Side-chain substitutions in a minibinder against a bacterial DUF1573 domain

The target, a bacterial DUF1573 domain-containing protein, had the sequence: MAIKAFVKVPIRVSTRYVYLFGPADRKITRVVNISAGLTKPLKIIPKSFDLADRISYSIKETEQGRHYLVRLSSIPGTAGRFHGVLKLKTNYPEKPEITIYIRGRFEKKRAGLPVGNAG

The starting minibinder, of 66 residues, had the sequence: QGEIVVEINHYNPEDEEAAKSPAGIRRAFRRNMRLQRRYYLRNYGPEYAAMFARAMAEEEAEEAAQ

In silico complex, binder last:
């Protein structure tokens, strides 16, 4: 409304708060989109990740220096609750680190749990 | 069986400010959970969305009990 001017955001992240939910016997994947907000080409590399026994991730440069796709996927068979973080380093001094907060809850499938059609 | 993929392409400027306080983080988490439930409803149906809502209510109750 009253103020339209944007403060320049050096890196746009579609969400910093990732919740992975679903049945434990299926692979659940959450996608995070990261976009460069400055003209300088953006470079992103992993810094730390504390959920490797529960979650796998990948980082794909979908447009050179401009767009990155981060996929966070559950390892099927892991039930229960967990939380952690994925930290990424960047070459932008304006935003040298990106933190993605991760929480999850996978339910062991028992009689009565609903399962939607995905295909 | 098939992979469940959740993709929400909705940048929220409040997410950057939210990380500065615990209350802001809780608010951002609740907002993102509501968007995710809507995504489940649209793409996987109302049973998945209801299961999501029940699980989140249980998680909040368990955290409050600690």

The site lay mainly on the target's strands and combined aromatic residues (Y17, Y19, F21) with many arginines. A short binder strand paired with the target backbone at K27, T29 and V31. Three binder helices covered the aromatic surface, while glutamates in the first and third formed salt bridges with target R16, R81, R103 and R105. All structures and outcomes described here were computed, and none was measured in an experiment. Each design was made from, and compared with, the best one so far, termed the reference.

The first design changed E to D at position 16, in the first helix, and its predicted affinity held steady. The glutamate had both packed against target R16 and formed a salt bridge with it. The shorter aspartate kept only the salt bridge, suggesting that the packing was dispensable.

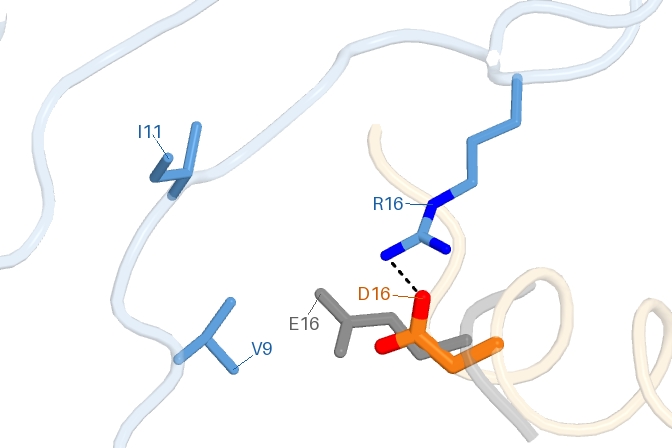
E to D at binder position 16 beside target V9, I11 and R16, with the old side chain gray, the new one orange and target residues blue. Here and below, any dashes link polar atoms that lie close in one sampled model; the discussion ignores those that don't recur across predictions.

With V to N at position 5 and A to W at position 55, the complex was predicted to bind less tightly than the reference. V5, in the binder strand, had only grazed the target, and A55, in the third helix, had rested against target F21. No reliable pose emerged for the variant. Asparagine suits strands less well than valine, and tryptophan may have been too bulky, but neither explanation was tested separately.

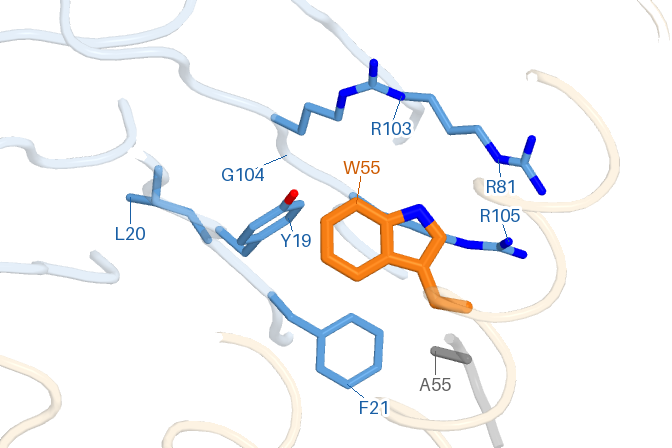
A to W at binder position 55, with target Y19, F21, R103 and R105.

For A to Q at position 18, variant and reference were predicted to bind about the same. This first-helix alanine had lightly brushed target Y17, and the longer, polar glutamine found no lasting partner.

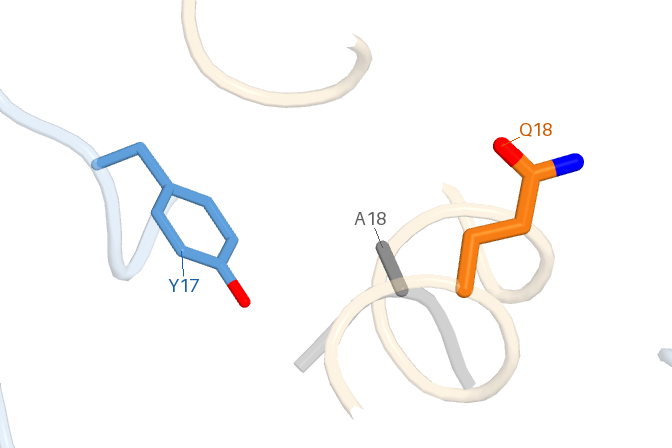
A to Q at binder position 18, with target Y17.

When the third helix carried E to K at position 47 and E to Q at position 62, modelled affinity stayed level. Position 47 lost its contact with target P114, and a hydrogen bond replaced the salt bridge from position 62 to target R81. A neutral polar partner thus appeared adequate for that arginine.

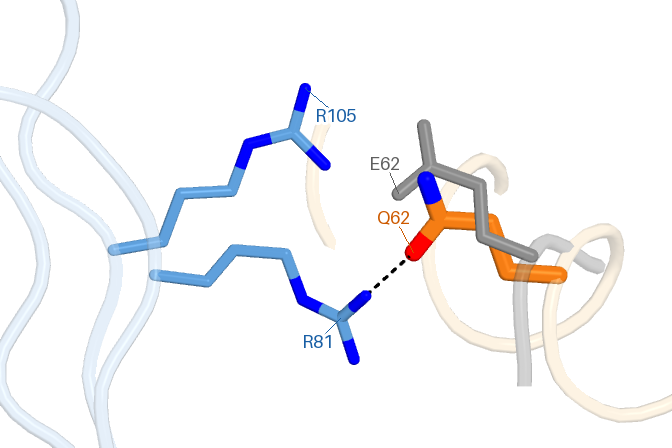
E to Q at binder position 62, with target R81 and R105.

The complex with Y to L at position 11 and F to I at position 52 was computed to be about as tight as the reference. In the loop after the strand, L11 packed against target S14, which the tyrosine had hardly reached. In the third helix, F52 had contacted target Y19 and F21, whereas isoleucine retained only F21. The binder also lost its contacts with target V31 and N33 but gained others with T29 and Y17, perhaps in compensation.

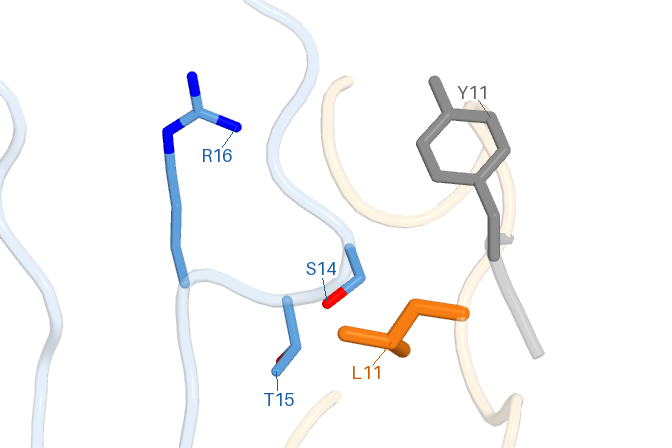
Y to L at binder position 11, with target S14, T15 and R16 and the old binder superimposed on the new pose.

Set against the reference, D to E at position 15 gave much the same predicted binding. The backbone of this first-helix residue had hydrogen-bonded to target Y17. Glutamate still packed against that ring but bonded instead to target T15 and the R16 backbone, apparently an even exchange.

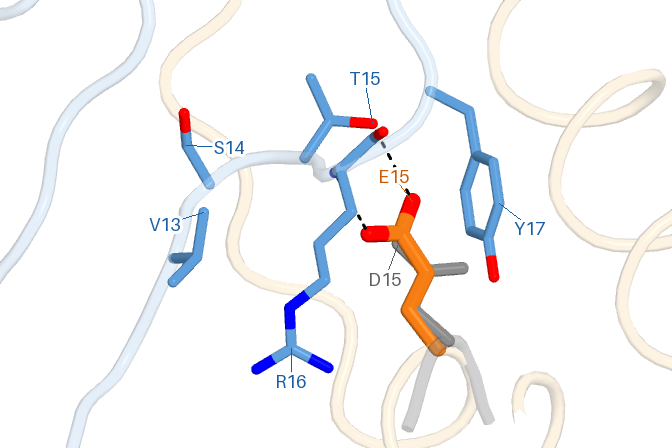
D to E at binder position 15, with target T15, R16 and Y17.

With G to Q at position 2 and E to D at position 7, on either side of the strand, expected affinity was essentially unchanged. The backbone hydrogen bond from position 2 to target R26 disappeared, while aspartate lay against target V31 as glutamate had. The bond at the binder's tip therefore seemed inessential.

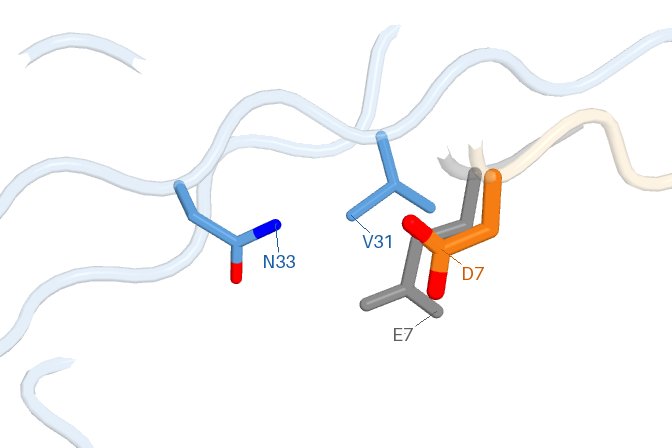
E to D at binder position 7, with target V31 and N33.

The variant with E to I at position 16 and Q to A at position 36 formed a weaker predicted complex than the reference. Isoleucine could not form the salt bridge to target R16, and alanine, in the second helix, gave up the glutamine's hydrogen bond to the target Y19 backbone. Losing the charge that aspartate had preserved at position 16 was a plausible cause, although either substitution could have contributed.

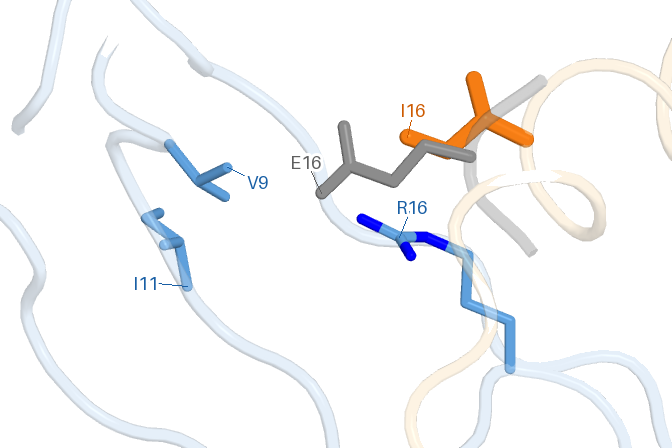
E to I at binder position 16, with target V9, I11 and R16.

For Y to F at position 11, computed binding matched that of the reference. Without the hydroxyl, the ring went from grazing target V9 and R12 to packing against them, yet this closer loop contact brought no evident benefit.

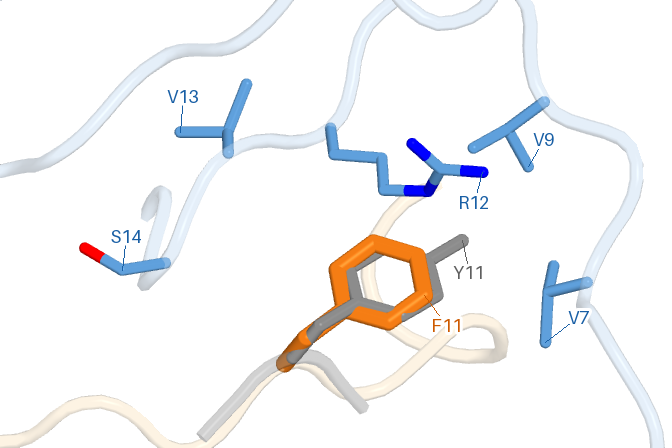
Y to F at binder position 11, with target V9, R12 and S14.

When the binder carried E to K at position 47 alone, its predicted affinity again held steady. The contact with target P114 was lost as before. Tolerance of a charge reversal suggested that this position contributed little to the interface.

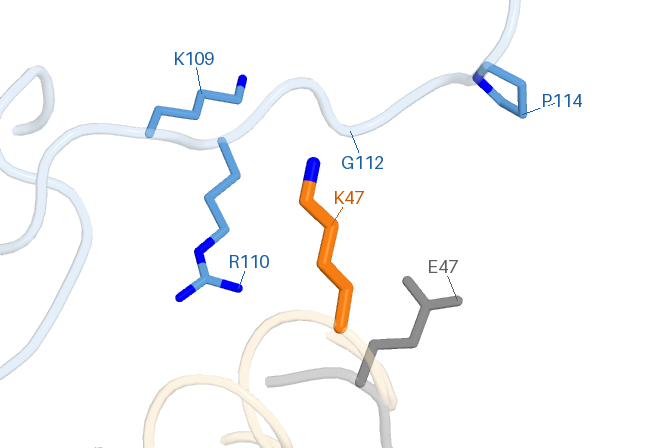
E to K at binder position 47, with target K109, R110 and P114.

The complex with F to Y at position 52 and E to D at position 59 was modelled as roughly as tight as the reference. Tyrosine covered target Y19 and F21 as phenylalanine had. Further along the third helix, E59 had made only marginal contacts, whereas D59 hydrogen-bonded to target Y19 and formed salt bridges with R81 and R105. Such exposed polar contacts may barely repay the cost of displacing water.

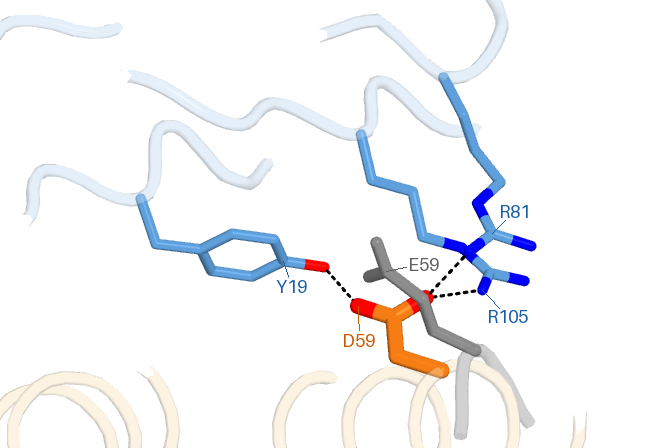
E to D at binder position 59, with target Y19, R81 and R105.

Compared with the reference, A to M at position 55 made little difference to predicted binding. Alanine had touched only target F21, and methionine extended to G22, R105, F106 and E107. However, binder M51 shifted from target F21 to P23, and binder D15 lost target Y17. A large, flexible side chain evidently fitted, possibly at the expense of other contacts.

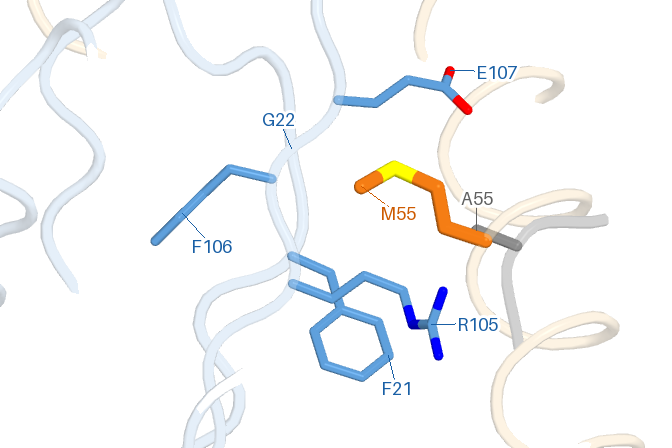
A to M at binder position 55, with target F21, G22, R105, F106 and E107.

With E to D at both positions 16 and 63, modelled affinity remained where it was. The salt bridges to target R16 and, from the third helix, to target R103 survived the shortening, so exact side-chain length seemed unimportant for these flexible partners.

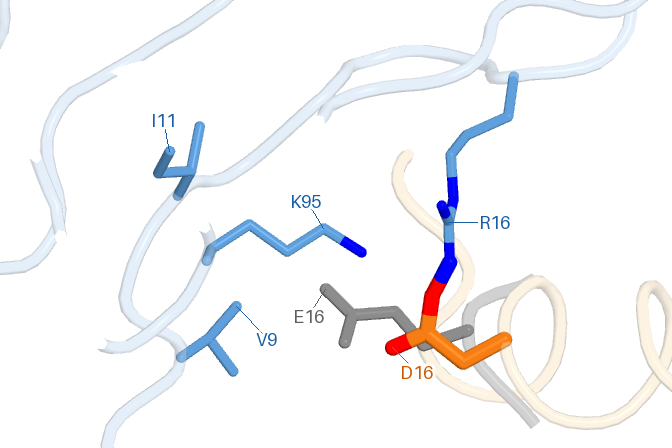
E to D at binder position 16, with target R16 and K95.

The variant with F to L at position 52 was predicted to bind far more tightly than the reference, and replaced it. Leucine packed against target Y19 and F21, just as phenylalanine had. Elsewhere, binder E58 no longer lay near the like charge of target E107, and binder Q36 lost its bond to the target Y19 backbone. These changes did not clearly explain so large a gain. Leucine may have let the helix settle better than an aromatic ring did, while keeping the Y19 contact that isoleucine had lost.

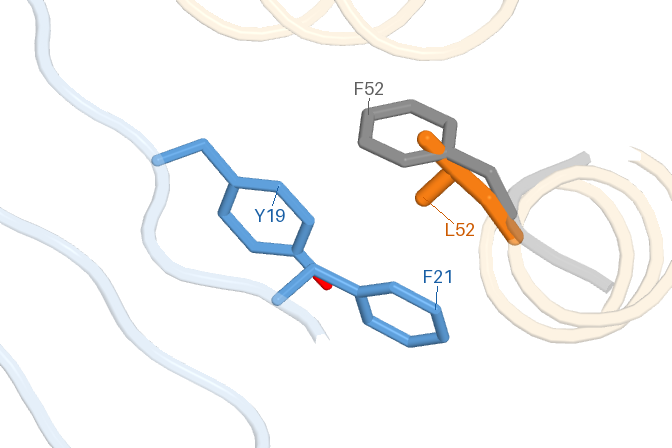
F to L at binder position 52, with target Y19 and F21.

Against this new reference, A to R at position 28 with Q to T at position 36 gave similar predicted binding. In the second helix, arginine lay against target Y17 as alanine had. Q36 had by now been hydrogen-bonding to target R30, which the shorter threonine scarcely reached. New contacts, from binder H10 to the target S14 backbone and from binder N32 to target Y19, may have offset the loss.

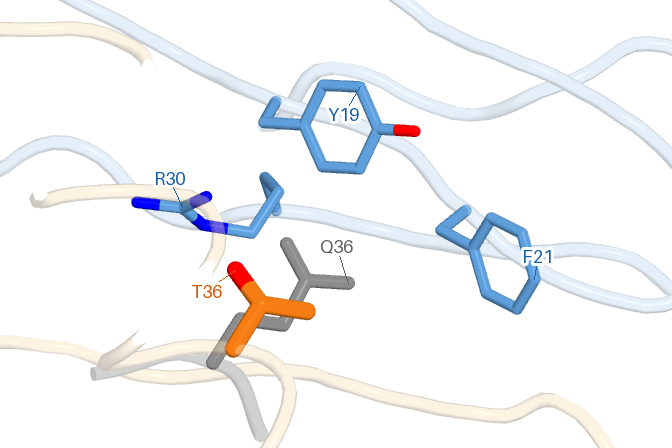
Q to T at binder position 36, with target Y19, F21 and R30.

When the binder carried N to E at position 32 and Y to L at position 48, its predicted affinity rose, and this design became the reference. N32, in the second helix, had hydrogen-bonded to target T15, R30 and the backbone of Y17 and Y19. Glutamate instead packed against both tyrosines and formed a salt bridge with R30, a plausible match for an aromatic surface bordered by positive charge. In the third helix, leucine kept the tyrosine's packing against target P23 but lost its hydrogen bond to target R26. Binder Q36 also regained the target Y19 backbone. The gain could not be assigned to either substitution alone.

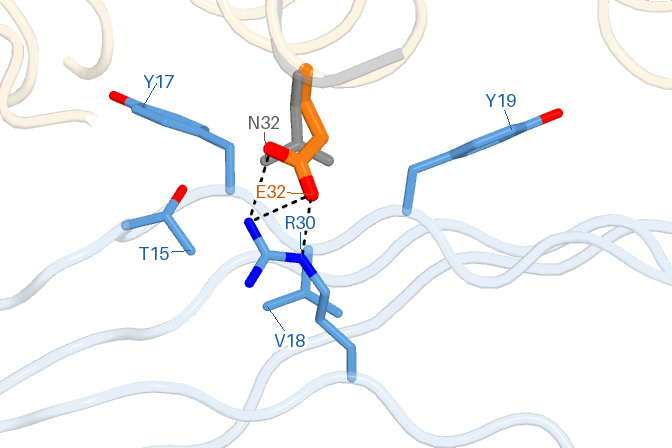
N to E at binder position 32, with target T15, Y17, Y19 and R30.

The complex with A to G at position 18 was expected to be about as tight as the reference. Alanine had come to pack against target Y17, and removing its methyl group left only a glancing contact. Several other contacts lapsed, including the salt bridge from binder E16 to target K95, without evident cost.

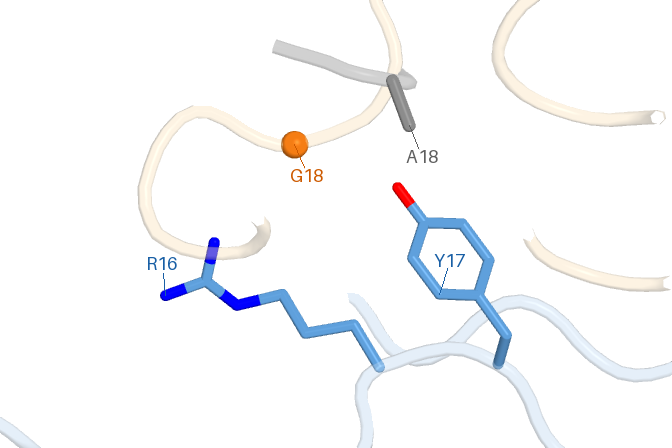
A to G at binder position 18, with target R16 and Y17 and the old binder superimposed on the new pose.

For E to D at position 58, variant and reference were indistinguishable in predicted binding. This third-helix position kept its salt bridge with target R105, again suggesting that either acid could reach the arginine.

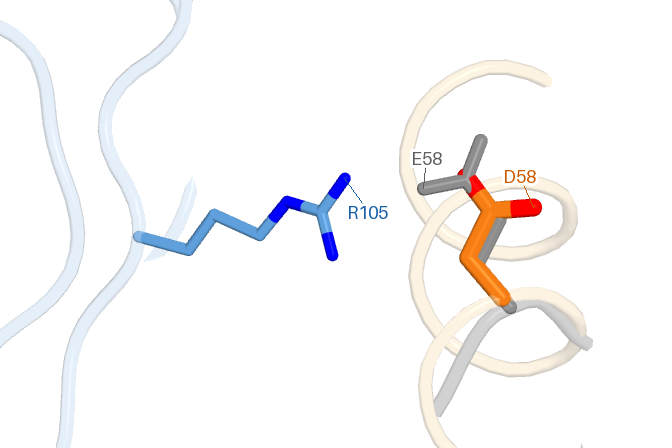
E to D at binder position 58, with target R105.

With Q to Y at position 36, predicted affinity fell sharply. Glutamine had packed against target Y19 and hydrogen-bonded to its backbone. Tyrosine spread across target Y19, L20 and F21 and bonded to the F21 backbone instead, while binder E32 lost its packing against target Y19 and binder A19 lost target Y101. Since the smaller threonine had been tolerated in an earlier paired design, the bulky ring probably disturbed the seating of the helices.

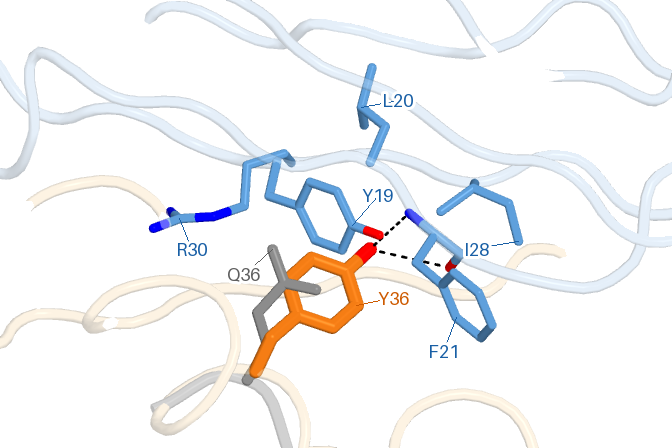
Q to Y at binder position 36, with target Y19, L20, F21 and R30.

The best design overall carried F to L at position 52, N to E at position 32 and Y to L at position 48. It had a confidently modelled interface and was predicted to bind far more tightly than the starting design.

Its sequence was: QGEIVVEINHYNPEDEEAAKSPAGIRRAFRREMRLQRRYYLRNYGPELAAMLARAMAEEEAEEAAQ

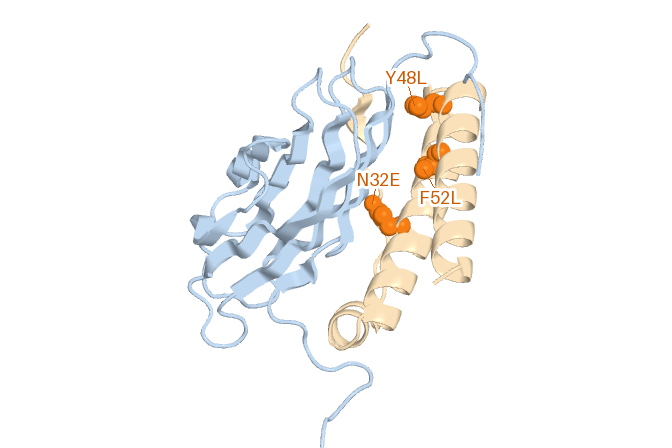
The whole final complex, with the target pale blue, the binder pale orange and side chains that differ from the start shown as orange spheres.

Taken together, the predictions favored a binder that paired its strand, through I4 and V6, with target K27 to V31 and fitted closely over the aromatic surface. Binder F29, which was never varied, lay against target Y17, Y101 and R103, and binder Y40 bonded to the target F21 backbone. The clearest preference was for leucine at binder position 52, against target Y19 and F21. Glutamate at binder position 32, beside target R30, and leucine at position 48, against target P23, were favored as a pair. Acids of either length suited binder positions 16 and 58, facing target R16 and R105, while positions 11, 18 and 47 were permissive.

The predictions argued most strongly against tyrosine at binder position 36, where glutamine was retained. They also disfavored asparagine at position 5 combined with tryptophan at 55, and the joint removal of the polar groups at positions 16 and 36. On this target, added contacts alone were a poor guide to predicted affinity, and the favored binder combined moderately sized hydrophobic side chains on the aromatic surface with acids facing the surrounding arginines.